The site on this DUF952 domain-containing protein poses a mixed chemical problem. Nonpolar side chains, which are usually best shielded from water, sit beside glutamates and backbone groups, which need water or a polar partner. A small helical binder has to accommodate both at once. Nothing here is measured: all structures and outcomes are computed.

Target sequence: MALIFHLTYKDAWEAAKPTGEYAAPSLVEEGFIHCSKDIPQLLKVSARLYPGDANLLVLDVDLDKLNSPIKEEPSRSGEIYPHIYGMLNADAVVRERVLKVDADGQHFLEV

Starting binder: NMAKLERFFSKKAVRLMDRSLKRQIRRNAGEDPEAVKARSIRILLAMFPVPPSDQAAVVEALGDLFDAALEEYEASGGSARFQ

In silico complex, binder last:
Amino acid sequence: MALIFHLTYKDAWEAAKPTGEYAAPSLVEEGFIHCSKDIPQLLKVSARLYPGDANLLVLDVDLDKLNSPIKEEPSRSGEIYPHIYGMLNADAVVRERVLKVDADGQHFLEV
Amino acid sequence: NMAKLERFFSKKAVRLMDRSLKRQIRRNAGEDPEAVKARSIRILLAMFPVPPSDQAAVVEALGDLFDAALEEYEASGGSARFQ
Repeated sequence: MALIFHLTYKDAWEAAKPTGEYAAPSLVEEGFIHCSKDIPQLLKVSARLYPGDANLLVLDVDLDKLNSPIKEEPSRSGEIYPHIYGMLNADAVVRERVLKVDADGQHFLEV
Repeated sequence: NMAKLERFFSKKAVRLMDRSLKRQIRRNAGEDPEAVKARSIRILLAMFPVPPSDQAAVVEALGDLFDAALEEYEASGGSARFQ
């Protein structure tokens, strides 16, 4: 099972889930949904963009179930990130995990 | 038509919608335009929800905006054909 990971707010995902598909603001603003190739990459994004934010959720996206195309594209730093060019169909999300915050304000995932 | 949408949304939001529709047209130029239109409107309604009573008017206005953007794209495609 090939996976990519999307960082979102819990309320945004809960609102999208019953409709069967999810959009992020970047889909309108940039034309794609930002994802991470692995958890270490996702944690860099969460630390940079959402330091200490306790309202975050990590979605495991199964590439075999995803209806929209992906492209692997460089960020400004040159690191390659997967981008979803379209809406994320909800049935491609095979796991959702709360991104926890430790006593020092750092994000982590349990197991 | 952007003016129709400004009855429901800020000018900033409408400019964002216009740019989004143009991007979808460019990126999906080989696909059936009606399919691109429907998908583009669905994306915008997901990010800019409206009360049910406004939905038909907003969908019509987004469709008009898409049609204008598509016409503009097709006209500019003539200049790409000269290169």

On the binder's second helix, L16 and S20 rest against target V28, while R23 and R27 hydrogen-bond to the target backbone between V28 and G31. On its third helix, I43, L44 and M47 meet nonpolar target residues, including L27, V28 and M87, and R42 forms a salt bridge with target E21. Each step makes replacements in the best binder so far, the incumbent, and is judged against it.

## Step 1: L16F/M47V

The binder bearing L16F/M47V is predicted to underperform the incumbent by a wide margin. Previously, L16 touched target V28 and E29, and M47 covered target A23, A24, P25 and V28. The variant has no reliable bound structure, so neither replacement can be singled out.

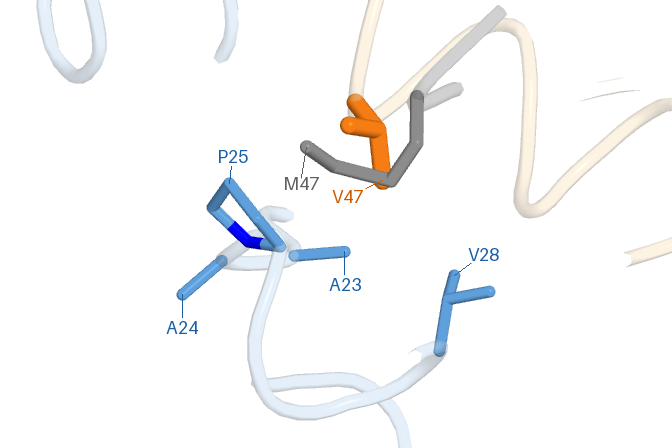
M47V beside target A23, A24, P25 and V28, with the old side chain gray, the new one orange and target residues blue. Only one of the repeated predictions is pictured each time, with dashes for its possible hydrogen bonds; the text follows the consensus of the predictions, so the two can differ.

## Step 2: F8Y/R23I

The predicted verdict on F8Y/R23I is improved binding. Binder position 8 makes no lasting target contact. I23 keeps the arginine's contact with target E30 but cannot reproduce its backbone hydrogen bonds. Possibly compensating, binder S20 and Q24 gain hydrogen bonds to the backbone of target V28 and L27, and binder R27 gains one with target K71. Both replacements carry forward.

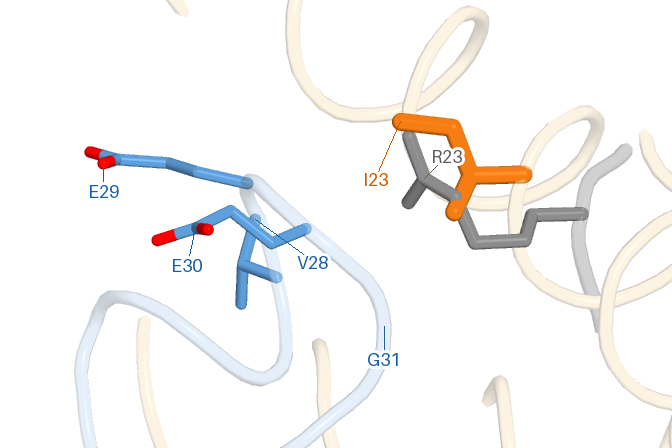
R23I beside target V28, E29, E30 and G31.

## Step 3: I23T/R39F

Computed for I23T/R39F: much weaker binding to the target. Threonine offers less nonpolar surface to target E30, and phenylalanine puts a rigid ring where R39 only brushed target Y85 and G86. Either might be responsible, but no dependable complex emerges to show which.

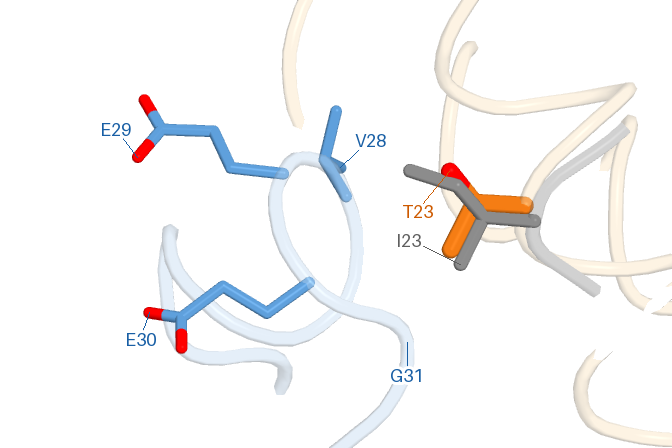
I23T beside target V28, E29, E30 and G31.

## Step 4: I23R/F48L

As far as predicted binding goes, I23R/F48L is strongly detrimental. I23 lay against target E30, F48 grazed target V28, and the variant cannot be placed with confidence. Since the starting binder accommodates R23, suspicion leans toward F48L, though it is not tested alone.

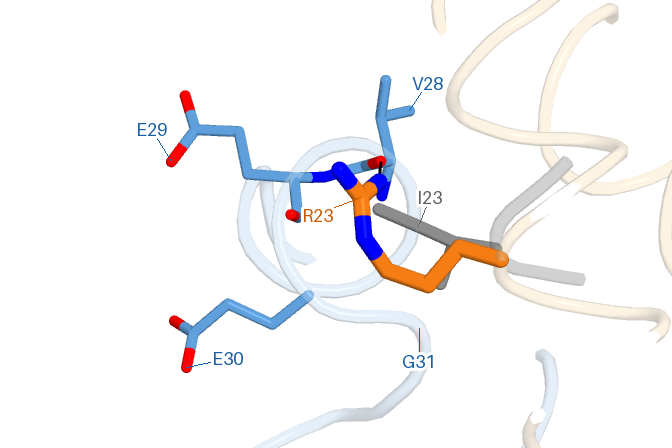
I23R beside target V28, E29, E30 and G31.

## Step 5: A13D

The binder bearing A13D performs like the incumbent in the prediction. Neither residue holds a contact with the target, which probably explains why the added charge matters so little. A13 stays.

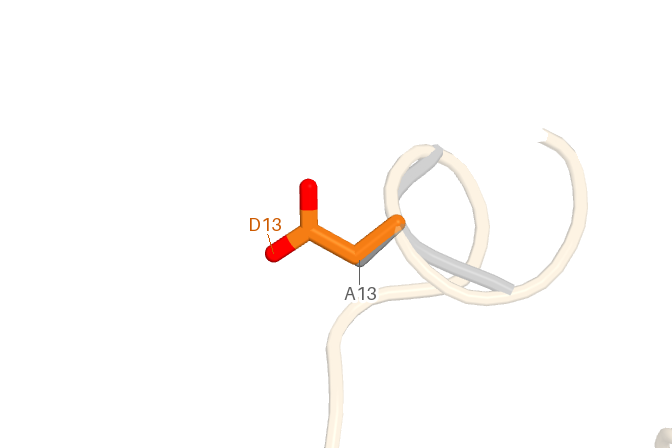
A13D, with no target residue close enough to be drawn.

## Step 6: I23R/R39Q

The modelled verdict on I23R/R39Q is improved binding. R23 again hydrogen-bonds to the backbone of target V28 and E29, while the neutral Q39 only skims target G86. Binder R27 gains a hydrogen bond to target G31 and F48 settles against target V28, but S20 and Q24 lose their hydrogen bonds and L16 leaves target V28. The pair is kept, with the credit unassigned.

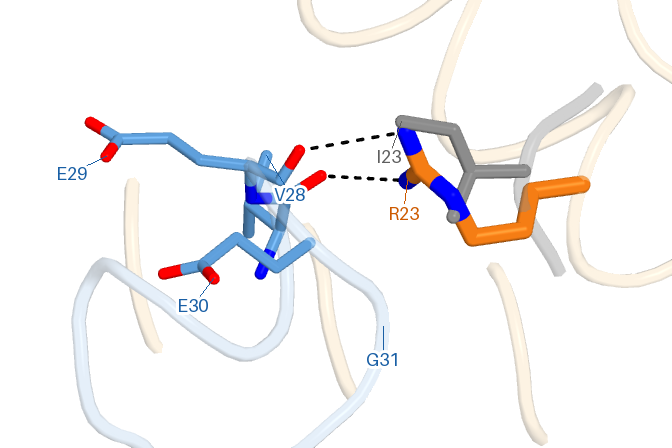
I23R beside target V28, E29, E30 and G31.

## Step 7: M47V

Computed for M47V: much tighter binding to the target. Valine retains contact with target A23, P25 and V28, giving up A24, and binder R23 now reaches target G31. A compact, less flexible side chain plausibly lets the helix seat better. V47 joins the incumbent, and the loss in step 1 now appears to reflect L16F or the different background.

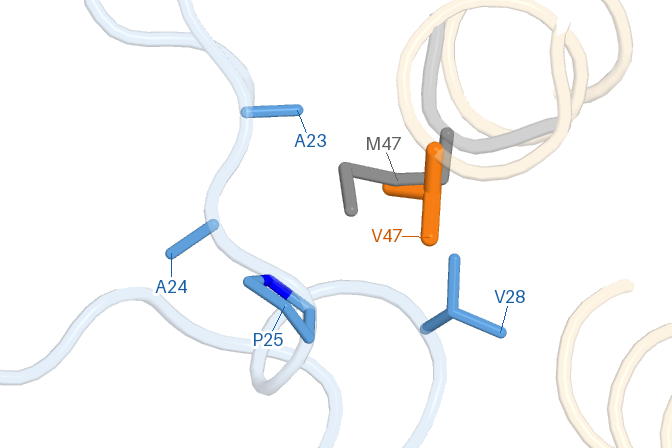
M47V beside target A23, A24, P25 and V28.

## Step 8: R19E/I43T/F48N

For predicted binding, R19E/I43T/F48N is severely detrimental. E19 loses the arginine's faint contact with target E29, T43 still meets target L27 and M87, and N48 retains only a light touch on target V28. Charge repulsion and poorer nonpolar cover may both contribute.

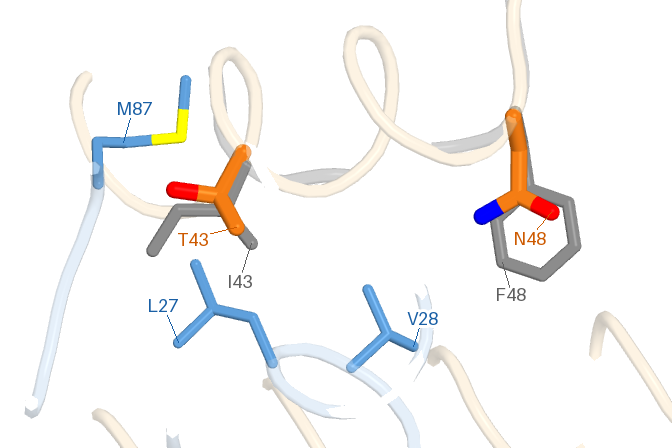
I43T and F48N beside target L27, V28 and M87.

## Step 9: R27Q

The binder bearing R27Q is expected to match the incumbent. Glutamine preserves the hydrogen bond to the target G31 backbone and the contact with target Y85, although binder R23 slips from target G31 and F48 from target V28. The position seems to need a hydrogen-bonding group more than a charge. The incumbent is unchanged.

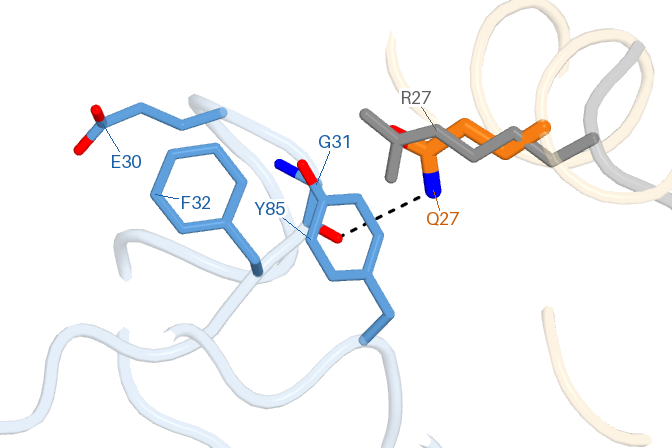
R27Q beside target E30, G31, F32 and Y85.

## Step 10: V47F

The computed verdict on V47F is sharply reduced binding. The ring touches target A24, P25 and V28 but leaves A23. Binder L16 and R27 gain contacts, while S20 and F48 lose target V28 and R23 loses target G31. Bulk here probably displaces the neighbors, consistent with valine's predicted advantage over methionine.

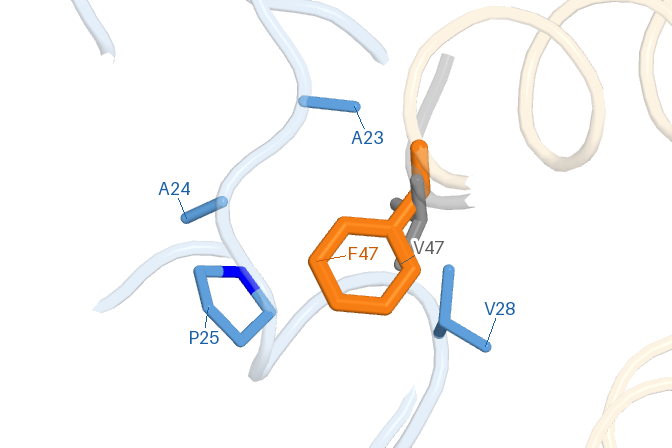
V47F beside target A23, A24, P25 and V28.

## Step 11: N1Q/R19K/R27Q

Computed for N1Q/R19K/R27Q: essentially unaltered binding to the target. Binder position 1 has no stable contact, K19 drops a marginal one with target E29, and Q27 again preserves the hydrogen bond to target G31. These conservative replacements are not adopted.

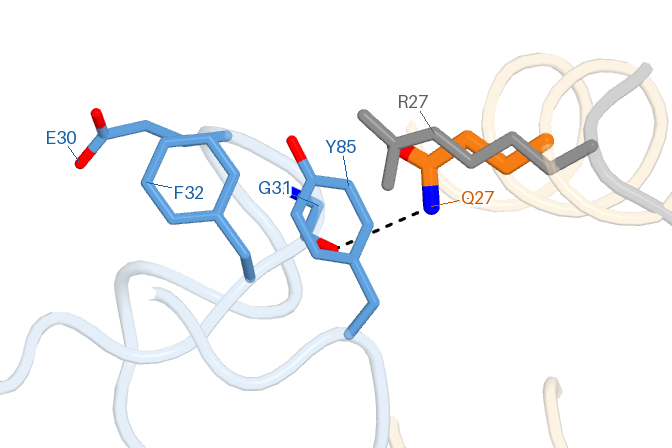
R27Q beside target E30, G31, F32 and Y85.

## Step 12: R19W/S20T/R23K

As far as modelled binding goes, R19W/S20T/R23K is highly detrimental. It adds bulk near target E29, branches the small side chain against target V28, and removes the guanidinium group that hydrogen-bonded to that valine's backbone. With no trustworthy complex, the cause stays unresolved.

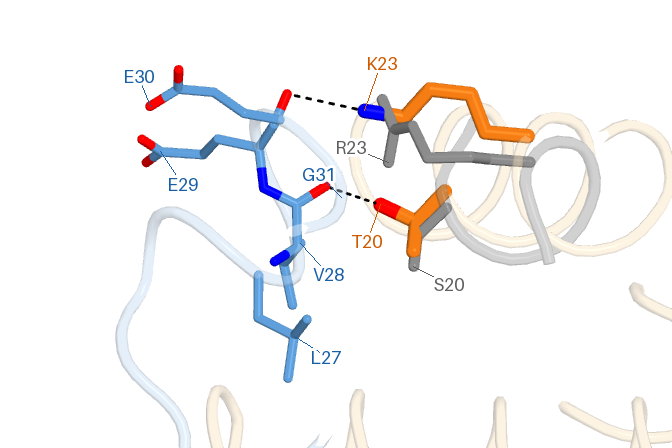
R23K and S20T beside target L27, V28, E29, E30 and G31.

## Step 13: R19E/S20W

The binder bearing R19E/S20W is predicted to fall far below the incumbent. Tryptophan may not fit where serine nestled against target V28, and glutamate brings a like charge near target E29. Both explanations are tentative, since the bound arrangement is uncertain.

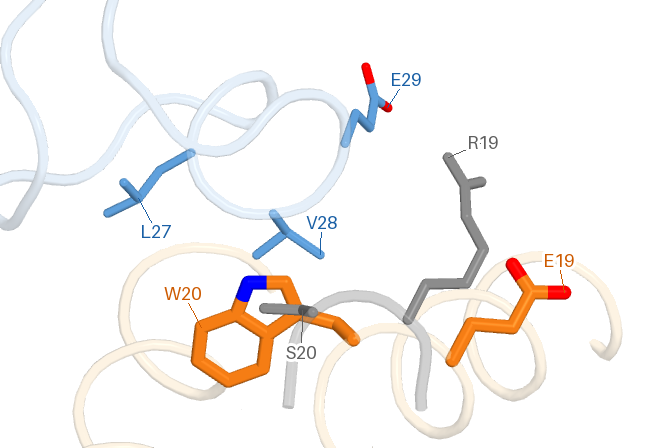
S20W and R19E beside target L27, V28 and E29.

## Step 14: A46N/V47F

The predicted verdict on A46N/V47F is reduced binding. Whereas A46 hardly reached target A23 and M87, N46 lies against both and hydrogen-bonds to target T19 and the backbone of target E21 and A23. F47 keeps target P25 and V28, but binder S20 and F48 again lose V28. The drop is milder than for V47F alone, so asparagine may partly offset the ring.

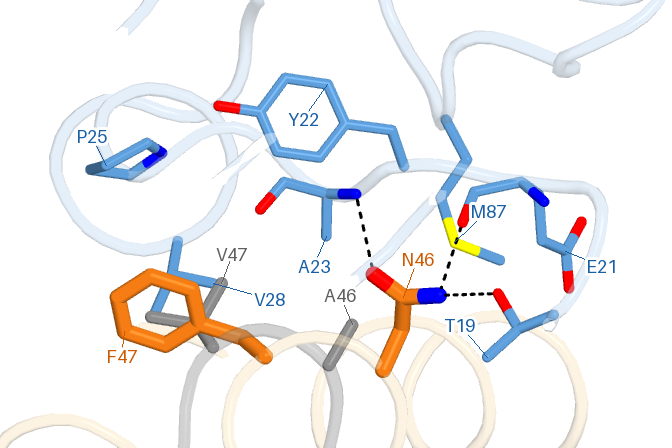
A46N and V47F beside target T19, E21, Y22, A23, P25, V28 and M87.

## Step 15: K4R/R23I/R27Q

Computed for K4R/R23I/R27Q: tighter binding to the target. Binder position 4 makes no persistent contact, and Q27 holds target G31 and Y85. I23 keeps only target E30, but as in step 2, binder S20 picks up the hydrogen bond to the target V28 backbone. Binder L16 regains target V28, while V47 and F48 each shed a contact. All three replacements carry forward, with none individually credited.

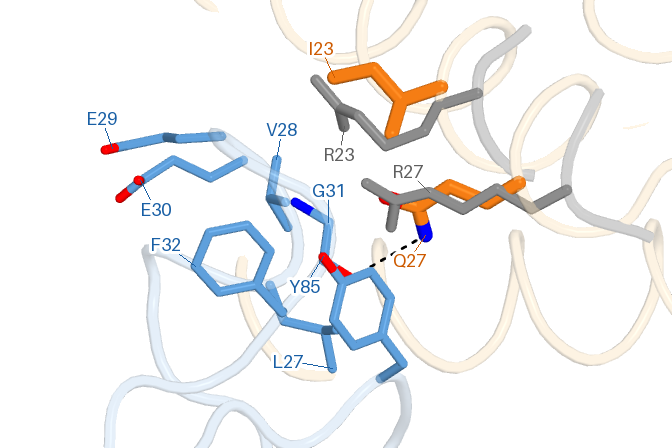
R23I and R27Q beside target L27, V28, E29, E30, G31, F32 and Y85.

## Step 16: R19Q

For predicted binding, R19Q is neutral. In this incumbent, R19 hydrogen-bonds to the backbone of target E29, whereas glutamine makes no regular contact. That bond apparently adds little, perhaps because water can substitute for it. R19 remains.

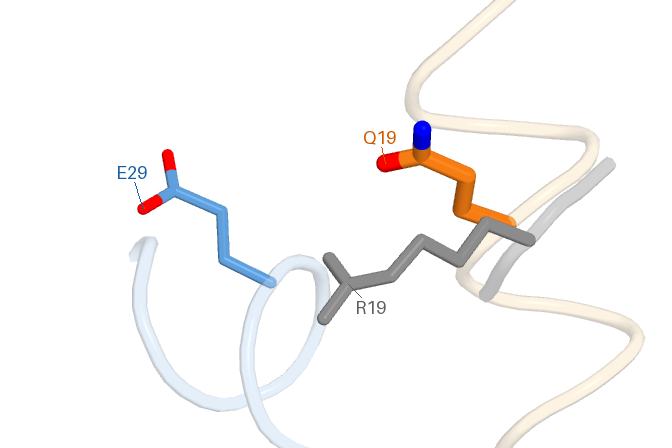
R19Q beside target E29.

## Step 17: Q27M/L44T

The binder bearing Q27M/L44T greatly underperforms the incumbent in the model. Methionine still touches target G31 and Y85 but loses the backbone hydrogen bond. T44 no longer reaches target V28, and binder L16 comes away from the target too, although F48 regains V28. Polar and nonpolar losses coincide, and either could dominate.

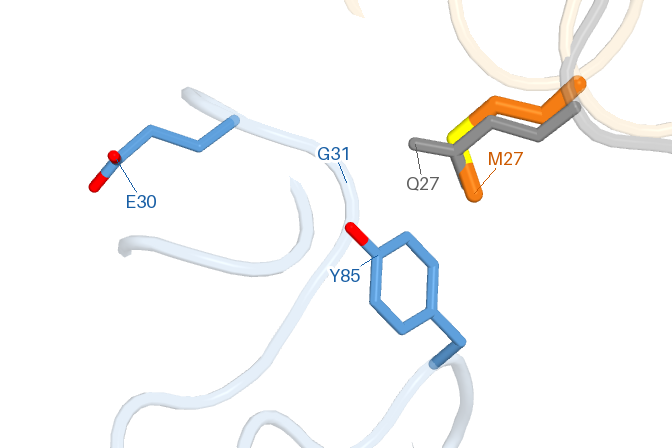
Q27M beside target E30, G31 and Y85.

## Step 18: S20V/Q39Y

The modelled verdict on S20V/Q39Y is greatly reduced binding. Valine removes the hydroxyl from a residue that hydrogen-bonded to target V28, and tyrosine adds a ring near target G86. No convincing complex results, as with the earlier enlargements at binder position 20 and the ring at 39.

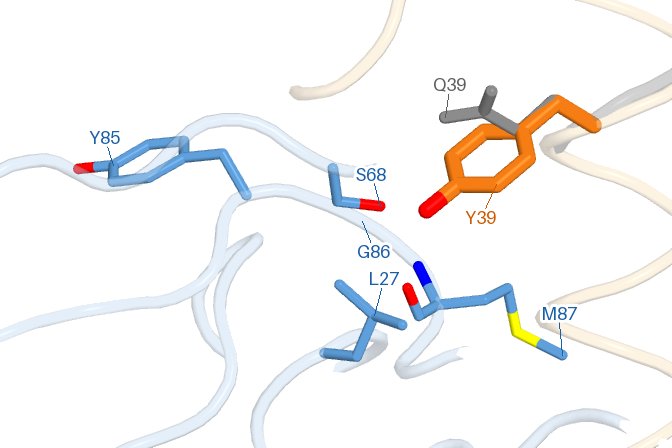
Q39Y, laid onto the earlier design's pose, beside target L27, S68, Y85, G86 and M87.

## Step 19: A46E

Computed for A46E: weaker binding to the target. Glutamate keeps the alanine's contact with target M87, adds target A23 and hydrogen-bonds to target T19. However, the salt bridge between binder R42 and target E21 disappears. The new carboxylate may compete for the arginine or repel target E21, so A46 stays.

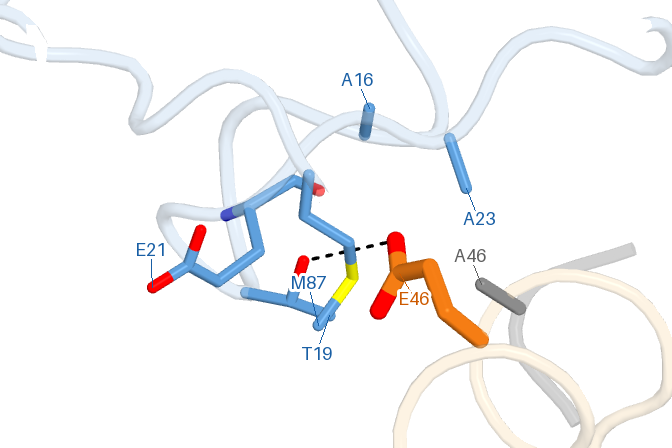
A46E beside target A16, T19, E21, A23 and M87.

## What the predictions favor

The best design is the incumbent from step 15, carrying K4R/F8Y/R23I/R27Q/R39Q/M47V. It is predicted to bind far better than the starting binder, with a confidently modelled interface.

Final binder: NMARLERYFSKKAVRLMDRSLKIQIRQNAGEDPEAVKAQSIRILLAVFPVPPSDQAAVVEALGDLFDAALEEYEASGGSARFQ

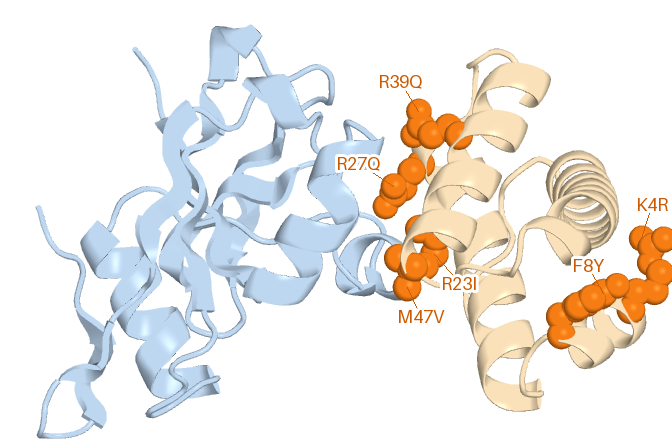
The final complex, with the target pale blue, the binder pale orange and side chains that differ from the start as orange spheres.

The predictions favor a close nonpolar fit around target V28, supplied by binder L16, L44 and V47, with I43 covering target L27 and M87. The clearest single lesson is binder position 47, where compact valine does much better than methionine or phenylalanine.

Polar groups suit the neighboring target backbone. The favored binder has a small serine at 20 and a hydrogen-bonding side chain at 27, either glutamine or arginine. Its position 23 accepts isoleucine or arginine depending on context, and 19 tolerates lysine or glutamine. Binder R42 pairs with target E21, best left with alanine nearby at 46.

Avoid a ring at binder position 47 and an acid at 46. Be cautious, too, about enlarging 16 or 20, placing an acid at 19 or a ring at 39, making 27 nonpolar, putting threonine at 43 or 44, or replacing F48, although these predicted losses all come from combined replacements.